# Minibinder design against the PurH MGS-like domain

The target is the MGS-like domain of the bifunctional purine biosynthesis protein PurH from Bacillus cereus.

Target sequence: MKKRALVSVSDKTGVVEFVKGLLEQGIEVISTGGTKKLLEENGLQVIGISEVTGFPEIMDGRVKTLHPNIHGGLLAVRDNETHVAQMNELGIEPIDFVIVNLYPFKETIAKPDVTFADAIENIDIGGPTMIRSAAKNHKFVSVIV

Starting binder: DNTKEVLRIYLENENGTARSLEVRYDDDNDVYYFFIDGGFTALVPKENVEIVMPLLLRYLRNQ

Here is the predicted structure of the unmutated complex.
Amino acid sequence: MKKRALVSVSDKTGVVEFVKGLLEQGIEVISTGGTKKLLEENGLQVIGISEVTGFPEIMDGRVKTLHPNIHGGLLAVRDNETHVAQMNELGIEPIDFVIVNLYPFKETIAKPDVTFADAIENIDIGGPTMIRSAAKNHKFVSVIV
Amino acid sequence: DNTKEVLRIYLENENGTARSLEVRYDDDNDVYYFFIDGGFTALVPKENVEIVMPLLLRYLRNQ
Repeated sequence: MKKRALVSVSDKTGVVEFVKGLLEQGIEVISTGGTKKLLEENGLQVIGISEVTGFPEIMDGRVKTLHPNIHGGLLAVRDNETHVAQMNELGIEPIDFVIVNLYPFKETIAKPDVTFADAIENIDIGGPTMIRSAAKNHKFVSVIV
Repeated sequence: DNTKEVLRIYLENENGTARSLEVRYDDDNDVYYFFIDGGFTALVPKENVEIVMPLLLRYLRNQ
């Protein structure tokens, strides 16, 4: 069974080389928004999140990863026959790696001129939720932040 | 801290900057924790360590 990684990073430093490494190992890569654009501009073949969910990214991309096909792939207990049967019946595929903010320490340098509106728009909901799902299912899923 | 140190690597990236990778094992939860430059970076089940380790090392060398 081919492994899958979901890559959606705010800090894109090193992400092209990291994803290149994943693809070299035969791991399929799912990506979103600006991360997907960057990867495709560098010639890397990635799967768009909307292809996995069958649902468009909506609300200016604020809703893209909050979907049963994503979280089902993260939360399924892989050695549970009932969960495996549900995945097969519903077309849910496992997600084995979640990469969200591969280099987290750059975010600690705050810019003093950031407006309130800028700060609010940079609050990420999907990433932390995926981290929580993946960490809950840590027997099967890797989290890289 | 209920973890055991499994591995600690010090290396120099292409820019000459000293970097570190630490791997710890959590016996209670049967998972591995990866730390880059002292910061938590990854939570990895045993079967995925062989995939994640080289990717993070390459990332460190290039960054």

Every structure and outcome here is a computed prediction, and none is measured.

## The pairing strand and its surroundings

Problem: How does the starting binder, our first template, respond to N29->Y, T41->V, E47->Q and Y59->F?

Solution: Predicted affinity is about the same, so the template stays. On the binder's helix, F59 adds a contact with target F18, while Q47 trades a salt bridge to target K3 for a hydrogen bond to the target K139 backbone. Loop residue Y29 reaches target F116, and strand residue V41 reaches target P104. Gains and losses may cancel.

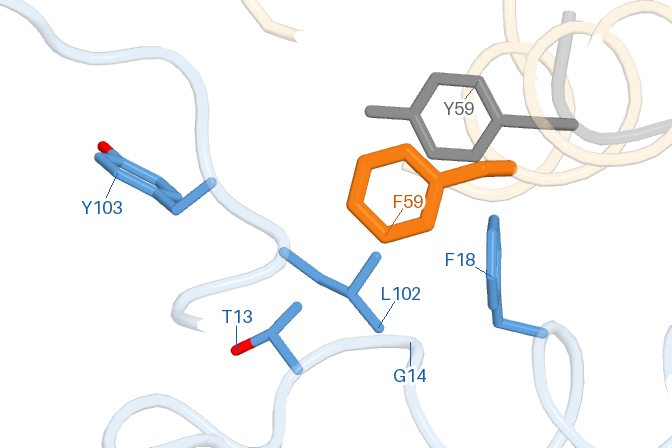
Y59->F near target G14, F18 and L102, with the old side chain gray, the new one orange and target residues blue. In every panel, a dashed line is a polar contact in that particular model; a bond that most other predictions lack is treated as absent in the text.

Problem: What do N2->P, N15->K, T41->V and L43->Q do?

Solution: The modelled interface improves, and this variant becomes the template. Binder V41 and Q43 keep the strand's backbone hydrogen bonds to target V145 and V143. Position 43 stops touching target H138, which gains a backbone hydrogen bond with binder N29. Neither loop mutation makes steady contact. Valine's preference for strands may help, but no mutation is tested alone.

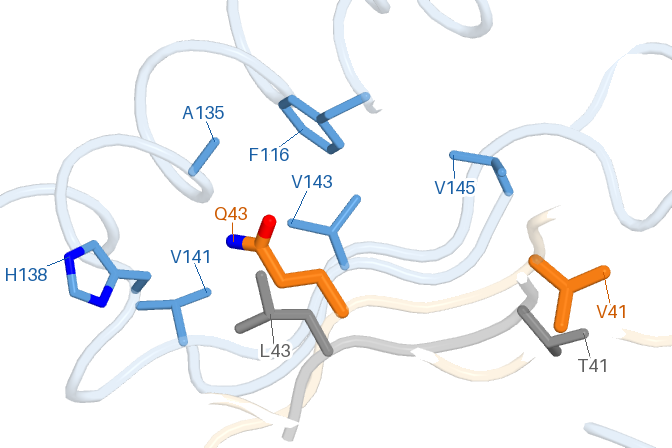
L43->Q and T41->V beside target H138, V143 and V145.

## The start of the helix and nearby strands

Problem: What follows from F35->M, I36->D, F40->I and I51->F?

Solution: Predicted binding hardly changes, and the template is kept. The binder shifts, with helix residue F51 still against target I27 and F97 but away from target K3. Binder I40 only grazes target V145, where phenylalanine rested, and strand positions 35 and 36 make no lasting contact.

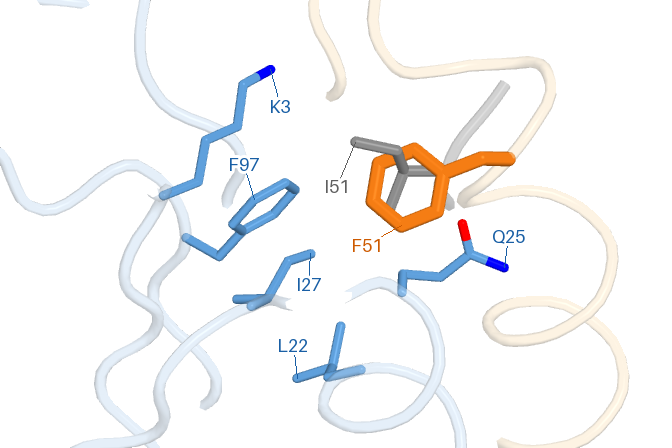
I51->F among target Q25, I27 and F97.

Problem: How does a variant with G38->M, P45->V, I51->V and V52->F fare?

Solution: Its predicted affinity roughly matches the template's, so it is set aside. Binder V45 covers target K139 to V141, as proline does, and V51 retains target I27 and F97. Binder F52 exchanges target F97 for F18, while loop residue M38 finds no steady partner. These sites seem to tolerate several nonpolar shapes.

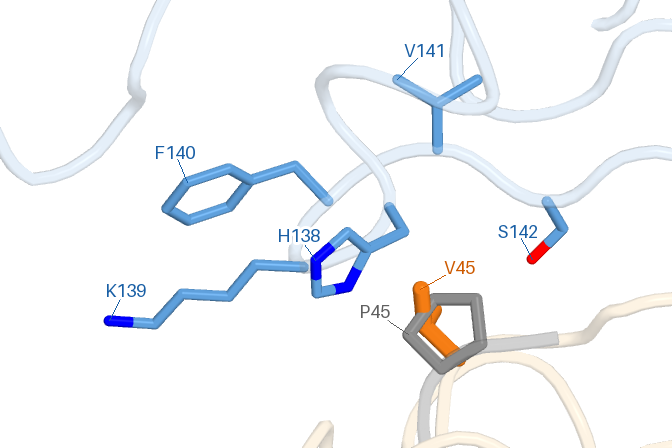
P45->V beside target K139, F140, V141 and S142.

Problem: What is the effect of D37->Y with I51->H?

Solution: The pair is predicted to diminish binding and is dropped. Binder H51 keeps isoleucine's contacts and adds a hydrogen bond to target Q25, and loop residue Y37 reaches target F105. Binder N29 loses its bond to target H138. Placing polar histidine against hydrophobic target I27 and F97 may cost more than a hydrogen bond repays, though Y37 could also be responsible.

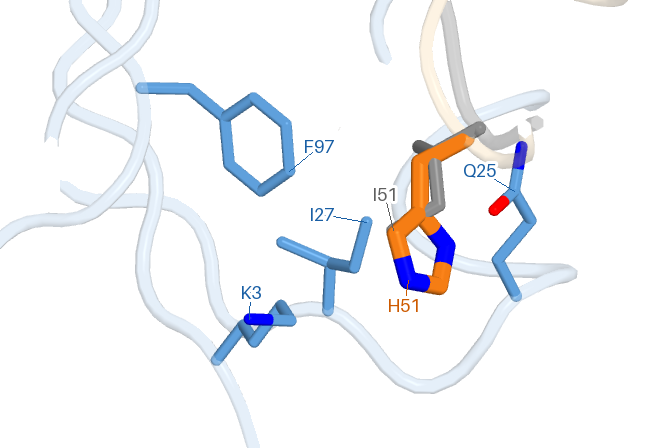
I51->H among target K3, Q25, I27 and F97.

## The body of the helix and the adjoining sheet

Problem: What happens with F35->I, Q43->F, L55->F and Q63->T?

Solution: The modelled interface deteriorates sharply, and the template stands. The variant cannot be placed reliably, so its contacts explain nothing. In the template, Q43 pairs with target V143 and L55 lies against target F18, G21 and L22, whereas positions 35 and 63 touch little or nothing. That makes the two new phenylalanines plausible, unproven causes.

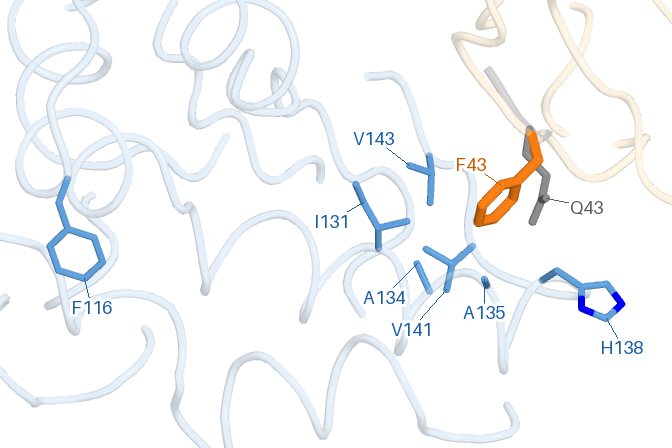
Q43->F with target A134, H138 and V143.

Problem: How do L7->E and L56->Y affect the design?

Solution: They are predicted to boost binding, and both enter the template. Binder L56 only brushes target F18, but tyrosine rests against both target F18 and I144. Binder Q43 also gains a hydrogen bond to the target A134 backbone. Since strand position 7 makes no steady contact, the likelier explanation is that the larger ring fills a hydrophobic gap.

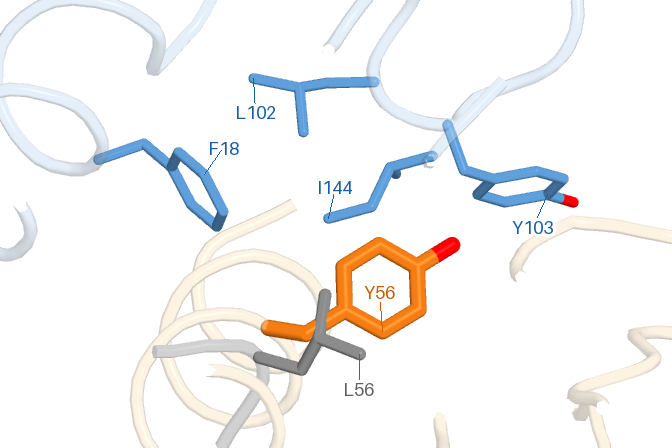
L56->Y beside target F18 and I144.

Problem: What comes of R19->I together with L55->W?

Solution: Predicted affinity is far lower, and neither mutation is kept. Binder W55 leaves target G21 and reaches target Q25 and I144, while binder I51 loses target I27. Strand residue I19 gains target F105. Tryptophan's double ring may unseat the helix, although the contacts do not clearly account for so large a loss.

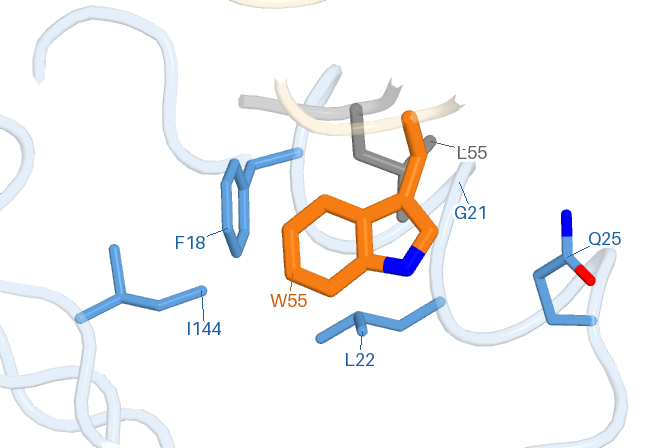
L55->W among target F18, G21, L22, Q25 and I144.

Problem: Where do Y59->R and L60->M leave the design?

Solution: The modelled interface is about as good as before, and the template remains. Binder R59 leaves target G14 and hydrogen-bonds to the backbones of target L102 and Y103, while M60 gains target F105. Binder Q43 loses its contacts with target A134 and H138, possibly offsetting these gains.

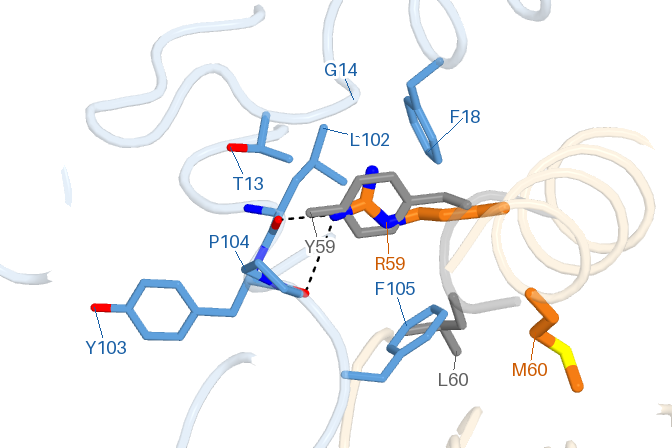
Y59->R and L60->M near target G14, L102, Y103 and F105.

Problem: What about R19->L with L55->Y?

Solution: Predicted affinity holds level, with no change of template. Binder Y55 keeps target F18 and G21, loses target L22 and hydrogen-bonds to target Q25. Binder L19 has no steady partner. A ring can therefore fit at position 55, perhaps because tyrosine also offers a polar tip to the glutamine.

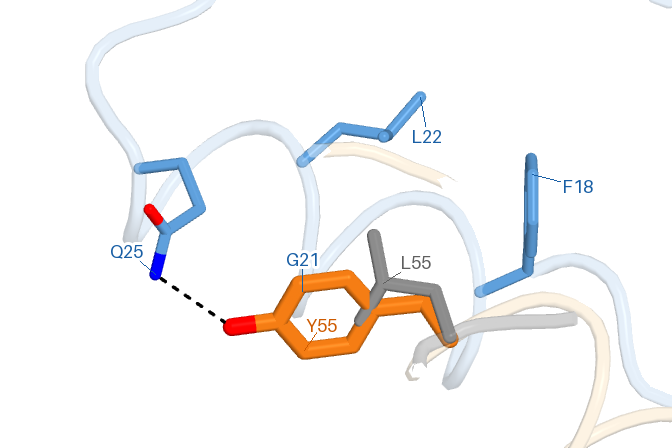
L55->Y among target F18, G21, L22 and Q25.

## The sheet and the ends of the helix

Problem: How does the template respond to A42->R and N48->T?

Solution: Predicted affinity is much lower, and the variant is discarded. No dependable bound arrangement emerges. In the template, small A42 sits against target I144, and N48 hydrogen-bonds to target K3 and S142. Long, charged arginine may crowd the paired strands, or threonine may miss those bonds, but the two effects cannot be separated.

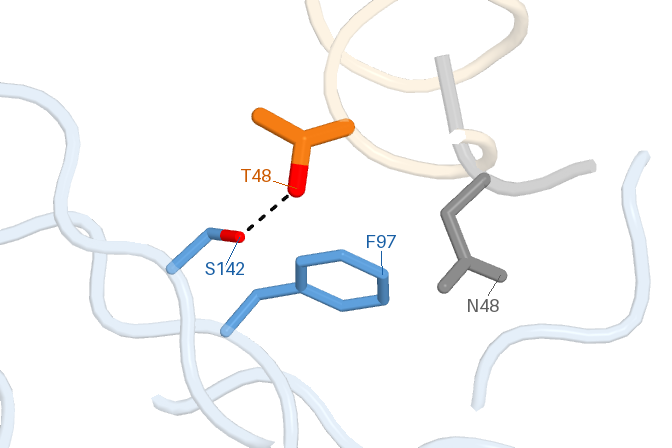
N48->T near target F97 and S142, with the old binder laid onto the new pose.

Problem: What results from Q43->L and Y59->F?

Solution: The modelled interface deteriorates slightly, so the template is retained. Binder L43 keeps the strand pairing and gains target I123 and A135, but lacks glutamine's hydrogen bonds to the target A134 and V141 backbones. Binder F59 moves from target G14 to target F18, L102 and P104. The added nonpolar contact may not quite repay the lost bonds.

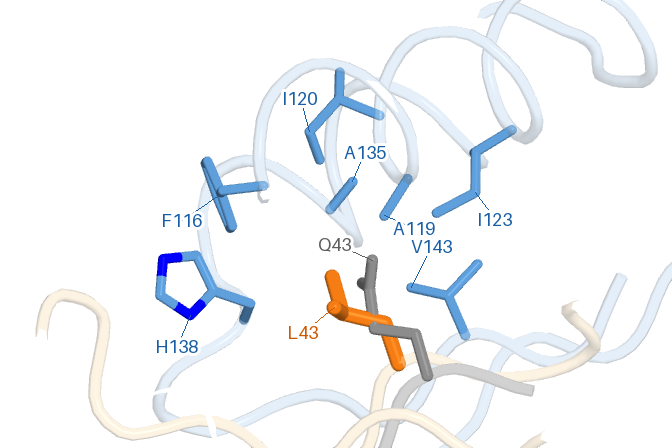
Q43->L near target I123, A135, H138 and V143, with the old binder superimposed on the new pose.

Problem: What do E22->V and F35->Y bring?

Solution: Predicted affinity is higher, and both mutations join the template. Neither strand position touches the target steadily before or after, so the contacts do not explain the gain. Valine might stabilize the binder's own sheet.

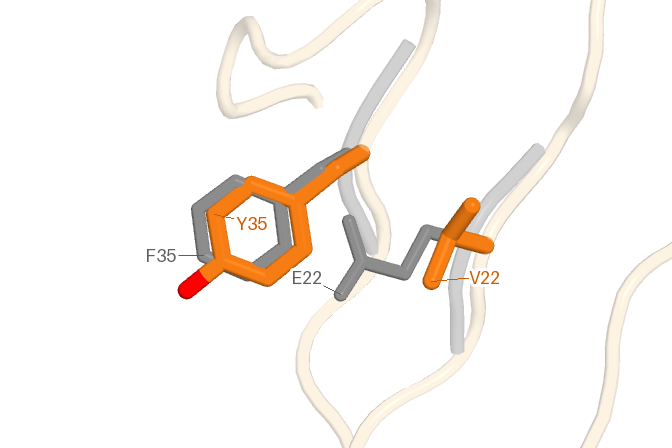
F35->Y and E22->V, with no target residue close enough to draw.

Problem: How do N29->Y and I36->V compare with the template?

Solution: Predicted binding is essentially unchanged, and neither is adopted. Binder Y29 touches target H138 and K139, just as asparagine does, while the shorter V36 loses target Y103. The extra ring in the loop seems to add little.

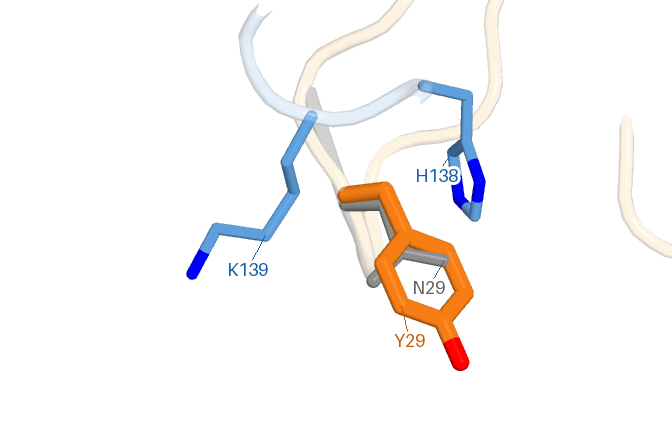
N29->Y beside target H138 and K139.

## What this target wants from a binder

The best design carries N2->P, L7->E, N15->K, E22->V, F35->Y, T41->V, L43->Q and L56->Y, and its predicted affinity is far higher than the starting binder's.

Final binder: DPTKEVERIYLENEKGTARSLVVRYDDDNDVYYFYIDGGFVAQVPKENVEIVMPLYLRYLRNQ

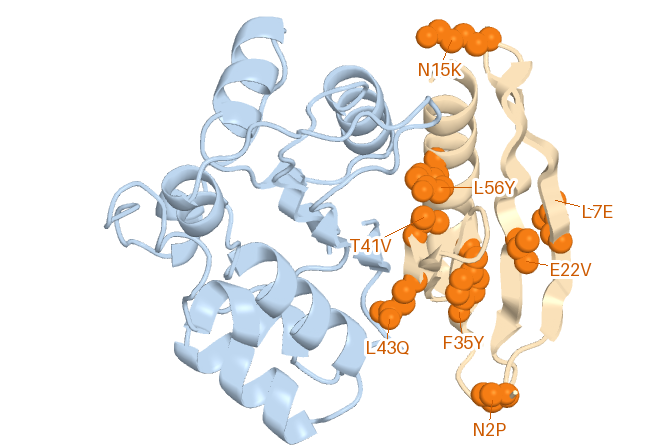
The final complex, with the target pale blue, the binder pale orange and mutated side chains as orange spheres.

The predictions favor a binder strand whose positions 41 and 43 pair with target V145 and V143. They favor a small residue at 42 and, modestly, glutamine at 43, whose side chain can bond to the target backbone.

Along the helix, they favor asparagine at 48 for target K3 and S142, and nonpolar residues at 51 and 52 near target F97. Leucine or tyrosine suits 55, and tyrosine at 56 spans target F18 and I144. Binder positions 29 and 59 appear more permissive.

The predictions argue against arginine at 42, phenylalanine at 43, threonine at 48, histidine at 51, and tryptophan or phenylalanine at 55, although each is tested only alongside other mutations. Extra contacts alone do not ensure higher predicted affinity.